Scientist: Our target is a STAS/SEC14 domain-containing protein from Hymenobacter, and the binder is a nanobody.

Target: MIYHSPEHNYLLAEWRGHHDSESARLGCQRLLQEVYKTGSKRLLNDSSEVFGEWKELAAWIGATFIPQLQQAGIEAIAWVNAMDWPARSCVASSVHHTPHPVVTIFDFDQLEEARHWLQAGS

Starting nanobody: EVQLVESGGGLVQPGGSLTLSCAASGFTFSDYSMAWYRQAPGKKRELVAFIFISGRTVYMDSVKGRFTISRDNAKNSVYLQMNSLRAEDTAVYYCAAYDRATKRYSWGQGTLVTVSS

Predicted starting complex, target first:
């Protein structure tokens, strides 16, 4: 689910349920399309309720997809981490492969802190 | 030292019910989020249900409506009520505790649940 907040000029991407590398890649493609459509500069990426493991895609997310978001105009990403243990390692791997820091990680119970951080950076 | 001891596993028929218990010690139980994971032979350990410090719950889709996680902070215990059991629910079930300070999970040794006629 992707929501645009015109008042705050950010995208909210909500990831829920079981994901593997295929479903995660499809979600990434959809998110990039929404960034181009809306021109948003800030992303709140809520993965708190993601289950599963997407190791094969994690490196691509960090090394390729996040730079694609930056090229499309994203300047800040608040990434709310998963509660599910295997998904947490995938998030860590993605961030590790990101060549330029644009991502700030918040824990799964810190959604409101992440939202305020994005709003303060505007 | 964190200790988590699961109990209540066993053999049950399809459609039956079973209650798992996890007794916790060595930490301030009310400060921890708790979870049940399971691992079937040849498969990866997967989250079944999660209960936050607040009491909010999250379930994997395949168990929603059939399983209920609950906690009793006075007894330092977390429970998993399993109803309408299916063969695919056969697994070793693990109690887990999430430490917010270290951002790490602690695990019990597991209890076997077998769903078979």
């Amino acid at each position: 689910m992707i929501y645009h907040s015109p008042e705050h000029n950010y995208l909210l991407a909500e990831w829920r349920g079981h994901h593997d590398s295929e479903s995660a890649r499809l979600g990434c493609q959809r998110l990039l399309q929404e960034v181009y459509k809306t021109g948003s500069k800030r992303l709140l990426n809520d993965s708190s309720e993601v289950f599963g493991e997407w190791k094969e895609l994690a490196a691509w997310i960090g090394a390729t997809f996040i730079p694609q978001l930056q090229q499309a105009g994203i300047e800040a990403i608040a990434w709310v981490n998963a509660m599910d243990w295997p998904a947490r390692s995938c998030v860590a791997s993605s961030v590790h492969h990101t060549p330029h820091p644009v991502v700030t990680i918040f824990d799964f119970d810190q959604l409101e802190e992440a939202r305020h951080w994005l709003q303060a950076g505007s | 030292e964190v200790q988590l001891v699961e109990s209540g596993g066993g053999l049950v028929q399809p459609g039956g019910s079973l209650t798992l218990s996890c007794a916790a010690s060595g930490f301030t139980f009310s400060d921890y989020s708790m979870a049940w994971y399971r691992q079937a032979p040849g498969k990866k350990r997967e989250l079944v249900a999660f209960i936050f410090i607040s009491g909010r719950t999250v379930y994997m889709d395949s168990v929603k409506g059939r399983f209920t996680i609950s906690r009793d902070n006075a007894k330092n215990s977390v429970y998993l009520q399993m109803n309408s059991l299916r063969a695919e629910d056969t697994a070793v079930y693990y109690c887990a505790a999430y430490d917010r300070a270290t951002k790490r999970y602690s695990w019990g040794q597991g209890t076997l649940v077998t769903v078979s006629s």

What is the site like?

Colleague: Mostly loops, with a little helix. The target offers hydrophobic Phe51, Met83, Trp85 and Phe108 among acidic Glu49, Glu53, Asp84, Asp107 and Asp109, plus Arg88. All structures and outcomes here are predictions, not experimental results. Numbering runs sequentially along each chain, without an antibody scheme.

Scientist: Call the best design so far the template. What happens to binding when the nanobody carries Phe52→Tyr/Val58→Tyr?

Colleague: It probably stays level, so the template stands. In CDR2, Tyr52 adds contact with target Asp109, and Tyr58 with target Glu49 and Phe51, without evident benefit.

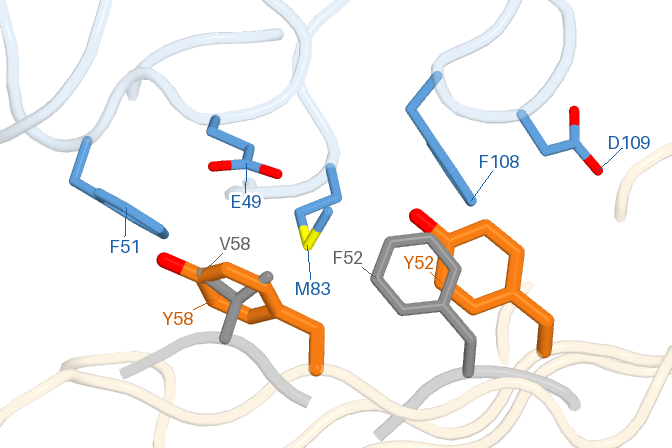
Phe52→Tyr/Val58→Tyr, with old side chains gray, new ones orange, and target Glu49, Phe51, Met83, Phe108 and Asp109 blue. Each close-up shows one of several predicted models, with close polar atoms joined by dashes; the description keeps to bonds found in a majority of the models.

Scientist: What's Ser33→Tyr likely to do to binding?

Colleague: It's expected to enhance it, making this the template. The CDR1 serine had no lasting contact, whereas tyrosine reaches target Phe108 and hydrogen-bonds to Asp109. A ring with a polar tip seems suited to that aromatic and acidic pair.

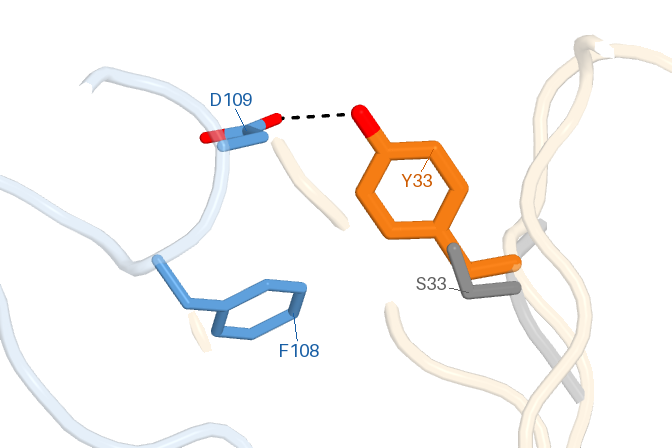
Ser33→Tyr beside target Phe108 and Asp109.

Scientist: How would you classify Arg100→Tyr's effect on affinity?

Colleague: Strongly detrimental, as modelled. This CDR3 arginine only grazes target Asp109 in the template, and tyrosine gains a hydrogen bond to target Gln110. Positive charge near the acidic loop may matter more than that bond.

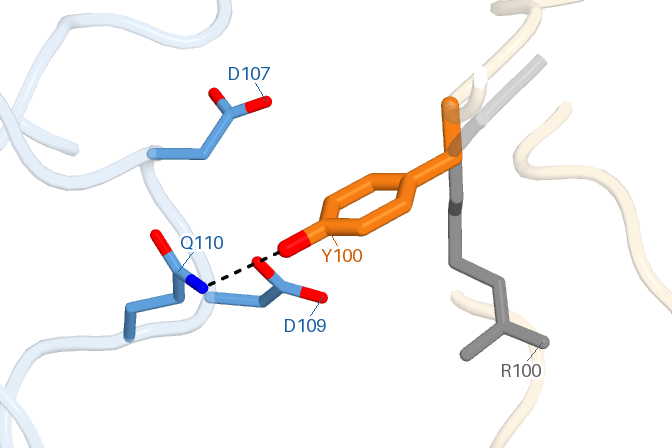
Arg100→Tyr with target Asp107, Asp109 and Gln110.

Scientist: What's the impact of Tyr33→Val on binding strength?

Colleague: Predicted strength decreases. Valine still meets target Phe108 but cannot hydrogen-bond to Asp109, suggesting that hydrophobic contact alone falls short here.

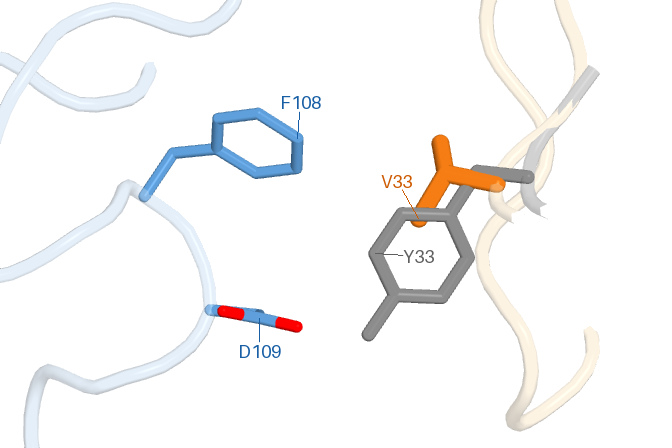
Tyr33→Val beside target Phe108 and Asp109.

Scientist: Should Val58→Ala go into affinity maturation?

Colleague: No; it's predicted to undermine binding. Alanine keeps target Met83 but loses Glu49, probably because it is too short.

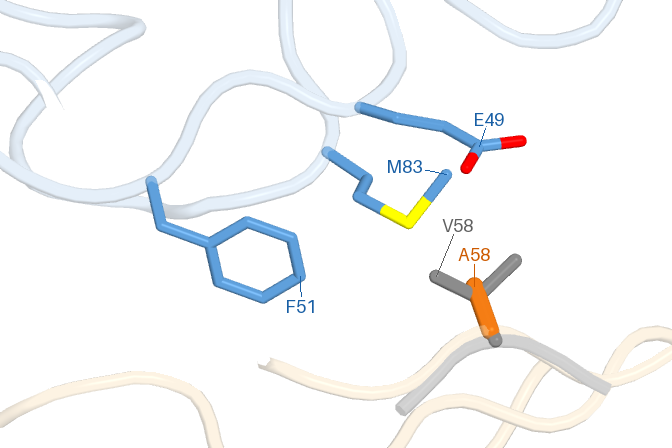
Val58→Ala with target Glu49, Phe51 and Met83.

Scientist: What happens with Tyr59→Lys/Tyr98→Trp?

Colleague: Binding probably deteriorates. Position 59 only brushes target Phe51 either way. In CDR3, tryptophan still lies against target Arg88 and Phe108 but loses tyrosine's hydrogen bonds to Arg88 and Asp107. That is a plausible cause, though neither swap is isolated.

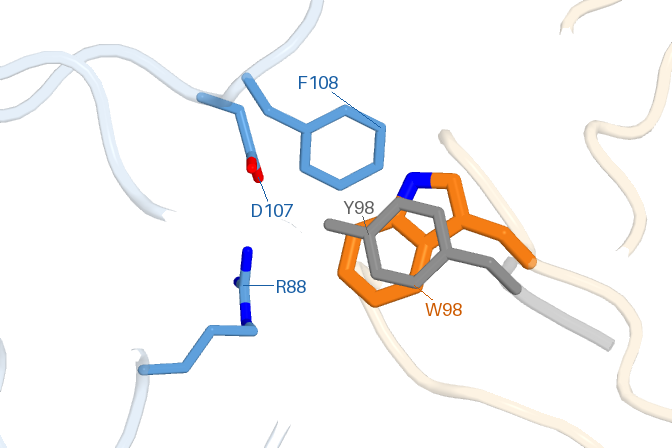
Tyr98→Trp with target Arg88, Asp107 and Phe108.

Scientist: What's Tyr33→Asn/Tyr105→Phe likely to do?

Colleague: It's predicted to diminish binding. Asparagine loses target Phe108 and hardly reaches Asp109. In CDR3, phenylalanine stays against target Trp85 but lacks the hydroxyl that bonded to Met83's backbone. Binder Tyr37 and Tyr98 each lose a hydrogen bond too.

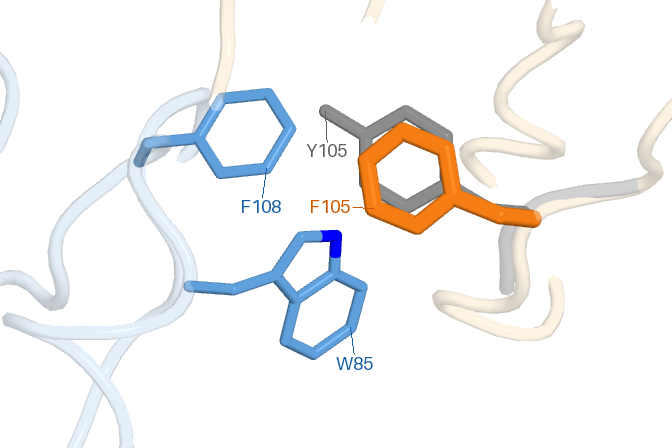
Tyr105→Phe near target Trp85 and Phe108, with the old binder laid onto the new pose.

Scientist: Is Val58→Tyr/Tyr59→Val enhancing, neutral or detrimental?

Colleague: Enhancing, by prediction, and both swaps enter the template. Tyr58 adds target Phe51 to its Glu49 and Met83 contacts, while Val59 has no stable partner. Tyr58 made those same contacts alongside Tyr52 without a gain, so they don't fully explain this one.

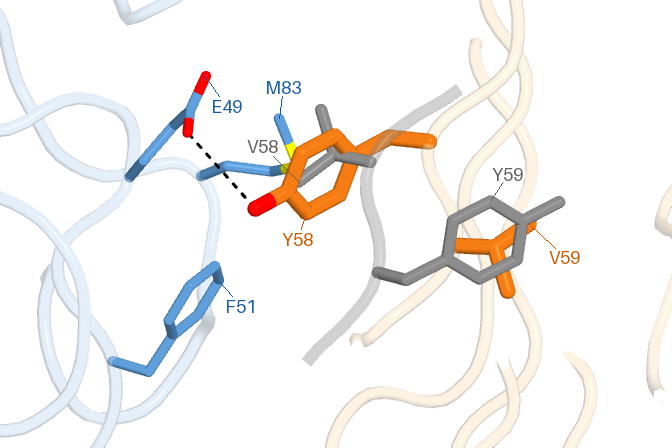
Val58→Tyr/Tyr59→Val with target Glu49, Phe51 and Met83.

Scientist: How does Tyr33→His affect binding strength?

Colleague: Computed strength is about the same, so Tyr33 stays. Histidine preserves the contact with target Phe108 and the hydrogen bond to Asp109, so another polar ring apparently serves.

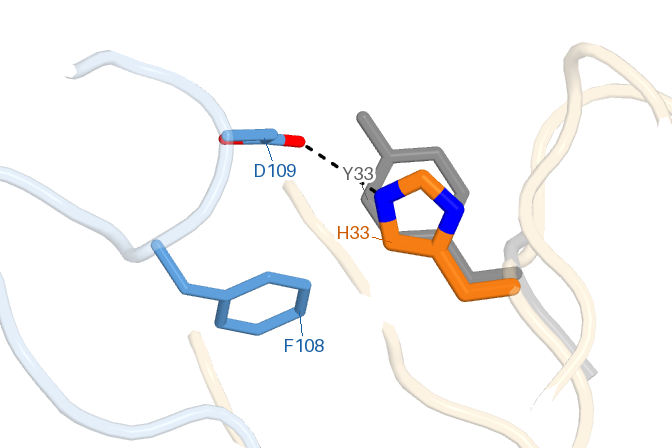
Tyr33→His beside target Phe108 and Asp109.

Scientist: Should Phe50→Glu/Phe52→Gly go forward?

Colleague: No; it's expected to undermine binding severely. These CDR2 rings together covered target Met83 and Phe108. No reliable pose emerges, but a carboxylate and a glycine would presumably cover that hydrophobic patch poorly.

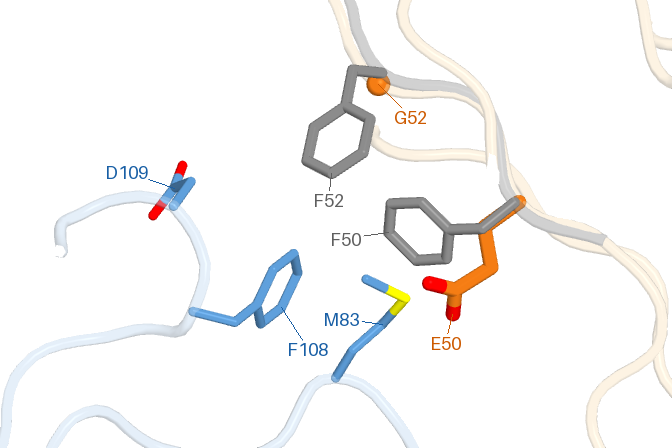
Phe50→Glu/Phe52→Gly laid onto the earlier pose, near target Met83, Phe108 and Asp109.

Scientist: What happens when the binder carries Phe50→Ile/Tyr58→Leu?

Colleague: Binding probably deteriorates. Both still touch target Met83, but position 50 loses target Phe108 and position 58 loses target Glu49. The smaller aliphatic side chains may lack the rings' reach.

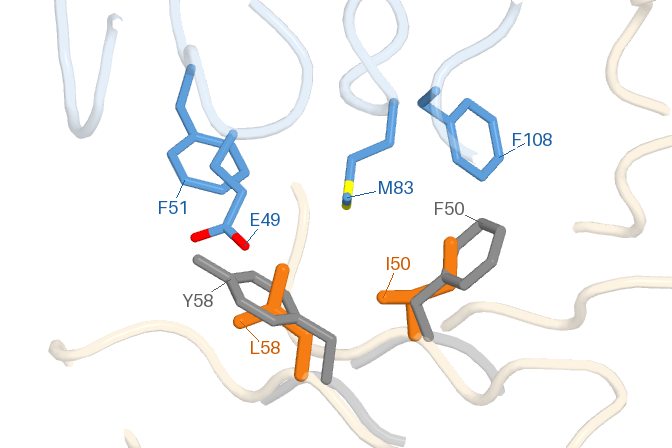
Phe50→Ile/Tyr58→Leu with target Glu49, Phe51, Met83 and Phe108.

Scientist: What's the likely effect of Tyr33→Ala/Tyr105→Phe?

Colleague: Binding is predicted to weaken. Alanine scarcely reaches target Phe108 and loses Asp109. Phenylalanine keeps target Trp85 and adds Arg88, but gives up the bond to Met83's backbone. Either loss could contribute.

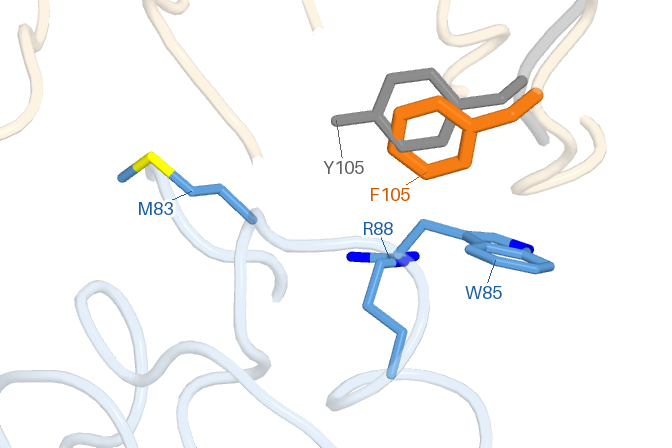
Tyr105→Phe with target Met83, Trp85 and Arg88.

Scientist: How would you classify Tyr58→Asp/Tyr98→Phe?

Colleague: Strongly detrimental in the prediction, with no dependable pose. Aspartate would replace a broad ring with negative charge near target Glu49, and phenylalanine cannot make Tyr98's hydrogen bonds to target Arg88 and Asp107.

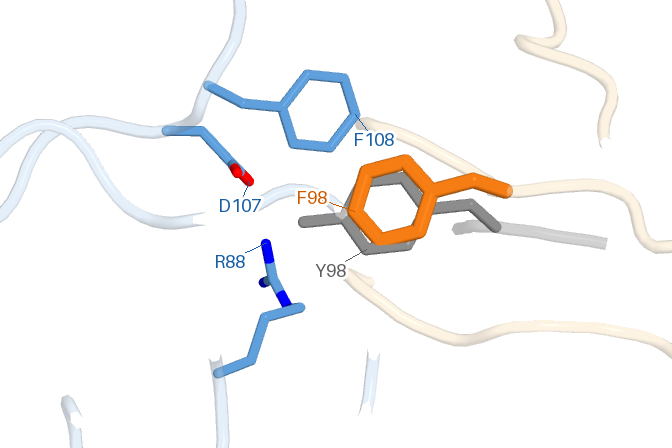
Tyr98→Phe with target Arg88, Asp107 and Phe108.

Scientist: What's the impact of Lys103→Glu/Tyr105→Asp?

Colleague: Predicted binding strength falls sharply, and the new contacts are uncertain. CDR3's Lys103 formed a salt bridge with target Asp107, which glutamate may repel. Aspartate also removes the ring that rested on target Trp85.

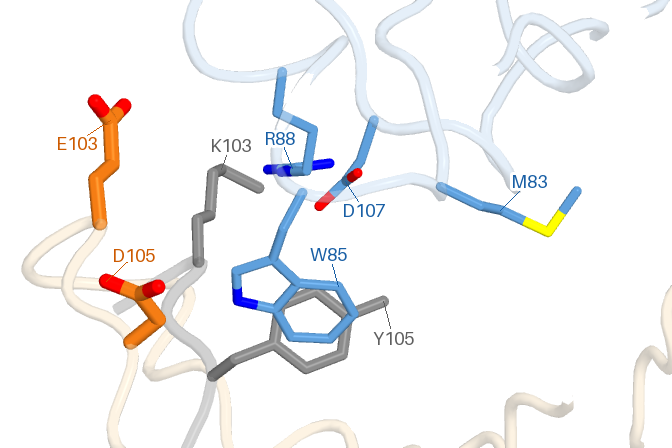
Lys103→Glu/Tyr105→Asp with target Met83, Trp85, Arg88 and Asp107.

Scientist: Does Tyr33→Ser/Tyr105→Met belong in affinity maturation?

Colleague: No; modelled binding is far weaker, and the binder can't be placed with confidence. Both rings go, presumably along with their hydrogen bonds to target Asp109 and the Met83 backbone.

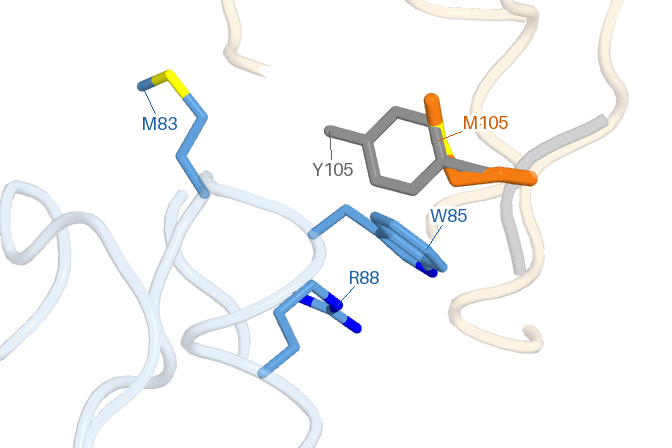
Tyr105→Met laid onto the earlier pose, near target Met83, Trp85 and Arg88.

Scientist: What happens with Phe50→Tyr/Lys103→Glu?

Colleague: Binding probably deteriorates. Tyr50 retains target Met83 and Phe108, whereas Glu103 loses the salt bridge to target Asp107 and only skims Arg88. That points toward the charge reversal, without clearing the added hydroxyl.

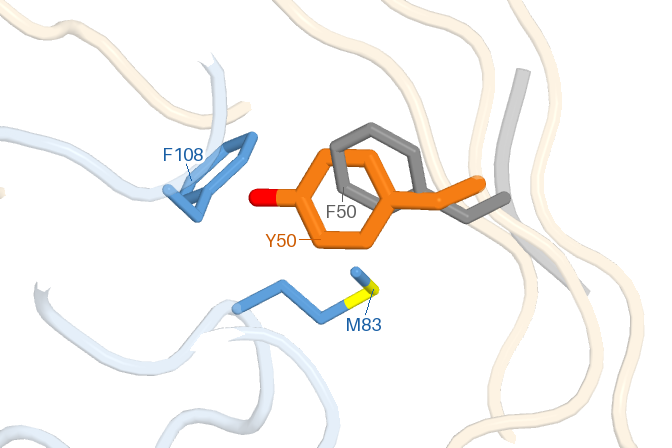
Phe50→Tyr beside target Met83 and Phe108.

Scientist: What's Phe52→Leu/Tyr58→Gly likely to do?

Colleague: It's expected to diminish binding greatly. There's no trustworthy pose, but leucine may fit target Phe108 less well than a ring, and glycine has no side chain to cover target Glu49, Phe51 and Met83.

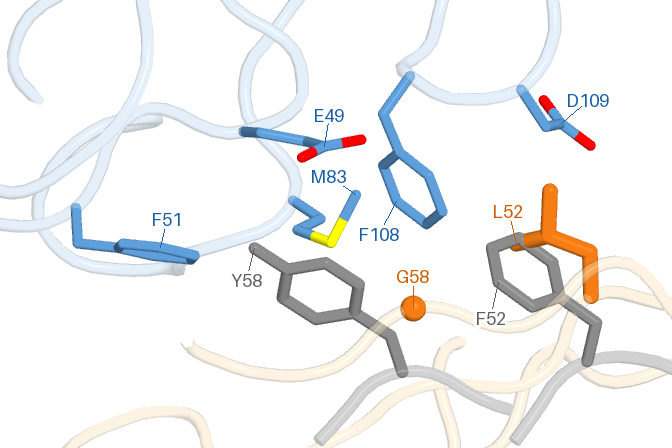
Phe52→Leu/Tyr58→Gly with target Glu49, Phe51, Met83, Phe108 and Asp109.

Scientist: Is Tyr58→Val/Arg104→Asp enhancing, neutral or detrimental?

Colleague: Predicted to be enhancing, so this becomes the template. Valine keeps only target Met83, which binder Phe52 regains and binder Leu47 loses. Position 104 in CDR3 has no persistent target contact before or after. The contacts don't explain this gain.

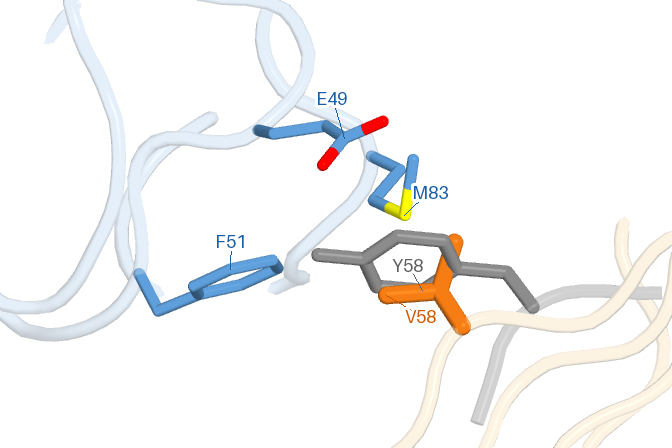
Tyr58→Val with target Glu49, Phe51 and Met83.

Scientist: Should Val58→Ala/Tyr105→Phe go forward?

Colleague: No; computed binding is far weaker. Ala58 still touches target Met83 and Phe105 target Trp85, but the bond to Met83's backbone disappears. Binder Lys103 also loses its backbone hydrogen bond with target Arg88 and its packing against Asp107. Two small trims may together loosen the interface.

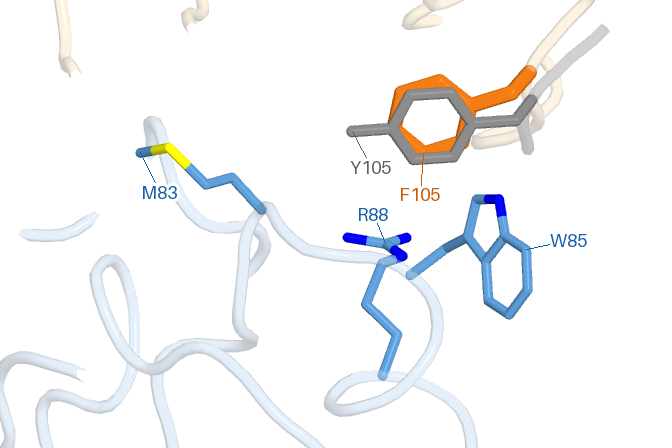
Tyr105→Phe with target Met83, Trp85 and Arg88.

Scientist: Which design is best overall?

Colleague: The one carrying Ser33→Tyr/Tyr59→Val/Arg104→Asp, with position 58 back at valine. It's predicted to bind far better than the start.

Its sequence: EVQLVESGGGLVQPGGSLTLSCAASGFTFSDYYMAWYRQAPGKKRELVAFIFISGRTVVMDSVKGRFTISRDNAKNSVYLQMNSLRAEDTAVYYCAAYDRATKDYSWGQGTLVTVSS

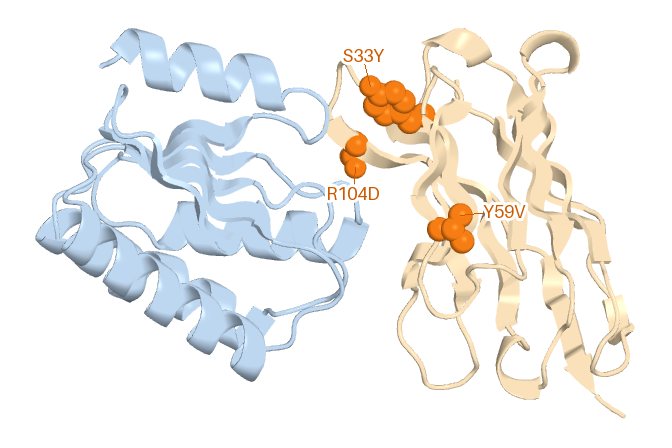
The final complex, with the target pale blue, the binder pale orange and side chains that differ from the start as orange spheres.

Scientist: So what does this target want from a binder?

Colleague: The predictions favor aromatic cover with well-placed polar groups. Binder Phe50 and Phe52 cover target Met83 and Phe108. Position 33 does best with a hydrogen-bonding ring, tyrosine or histidine, spanning target Phe108 and Asp109. Binder Tyr98 and Tyr105 likewise combine packing with hydrogen bonds, though their evidence comes from paired swaps. Position 58 accepts valine or tyrosine, depending on the accompanying swaps.

Binder Arg100 and Lys103 supply positive charge toward target Asp109 and Asp107. Other binder residues contribute contacts but are never varied: Tyr37 and Trp107 at target Trp85, Leu47 and Met60 at target Phe51, and Lys44 and Arg56 at the target's glutamates.

The predictions argue against shrinking position 58 below valine, stripping rings or hydroxyls from the other core positions, and placing acids opposite the target's acids. The one added acid that is kept, binder Asp104, makes no steady contact with the target.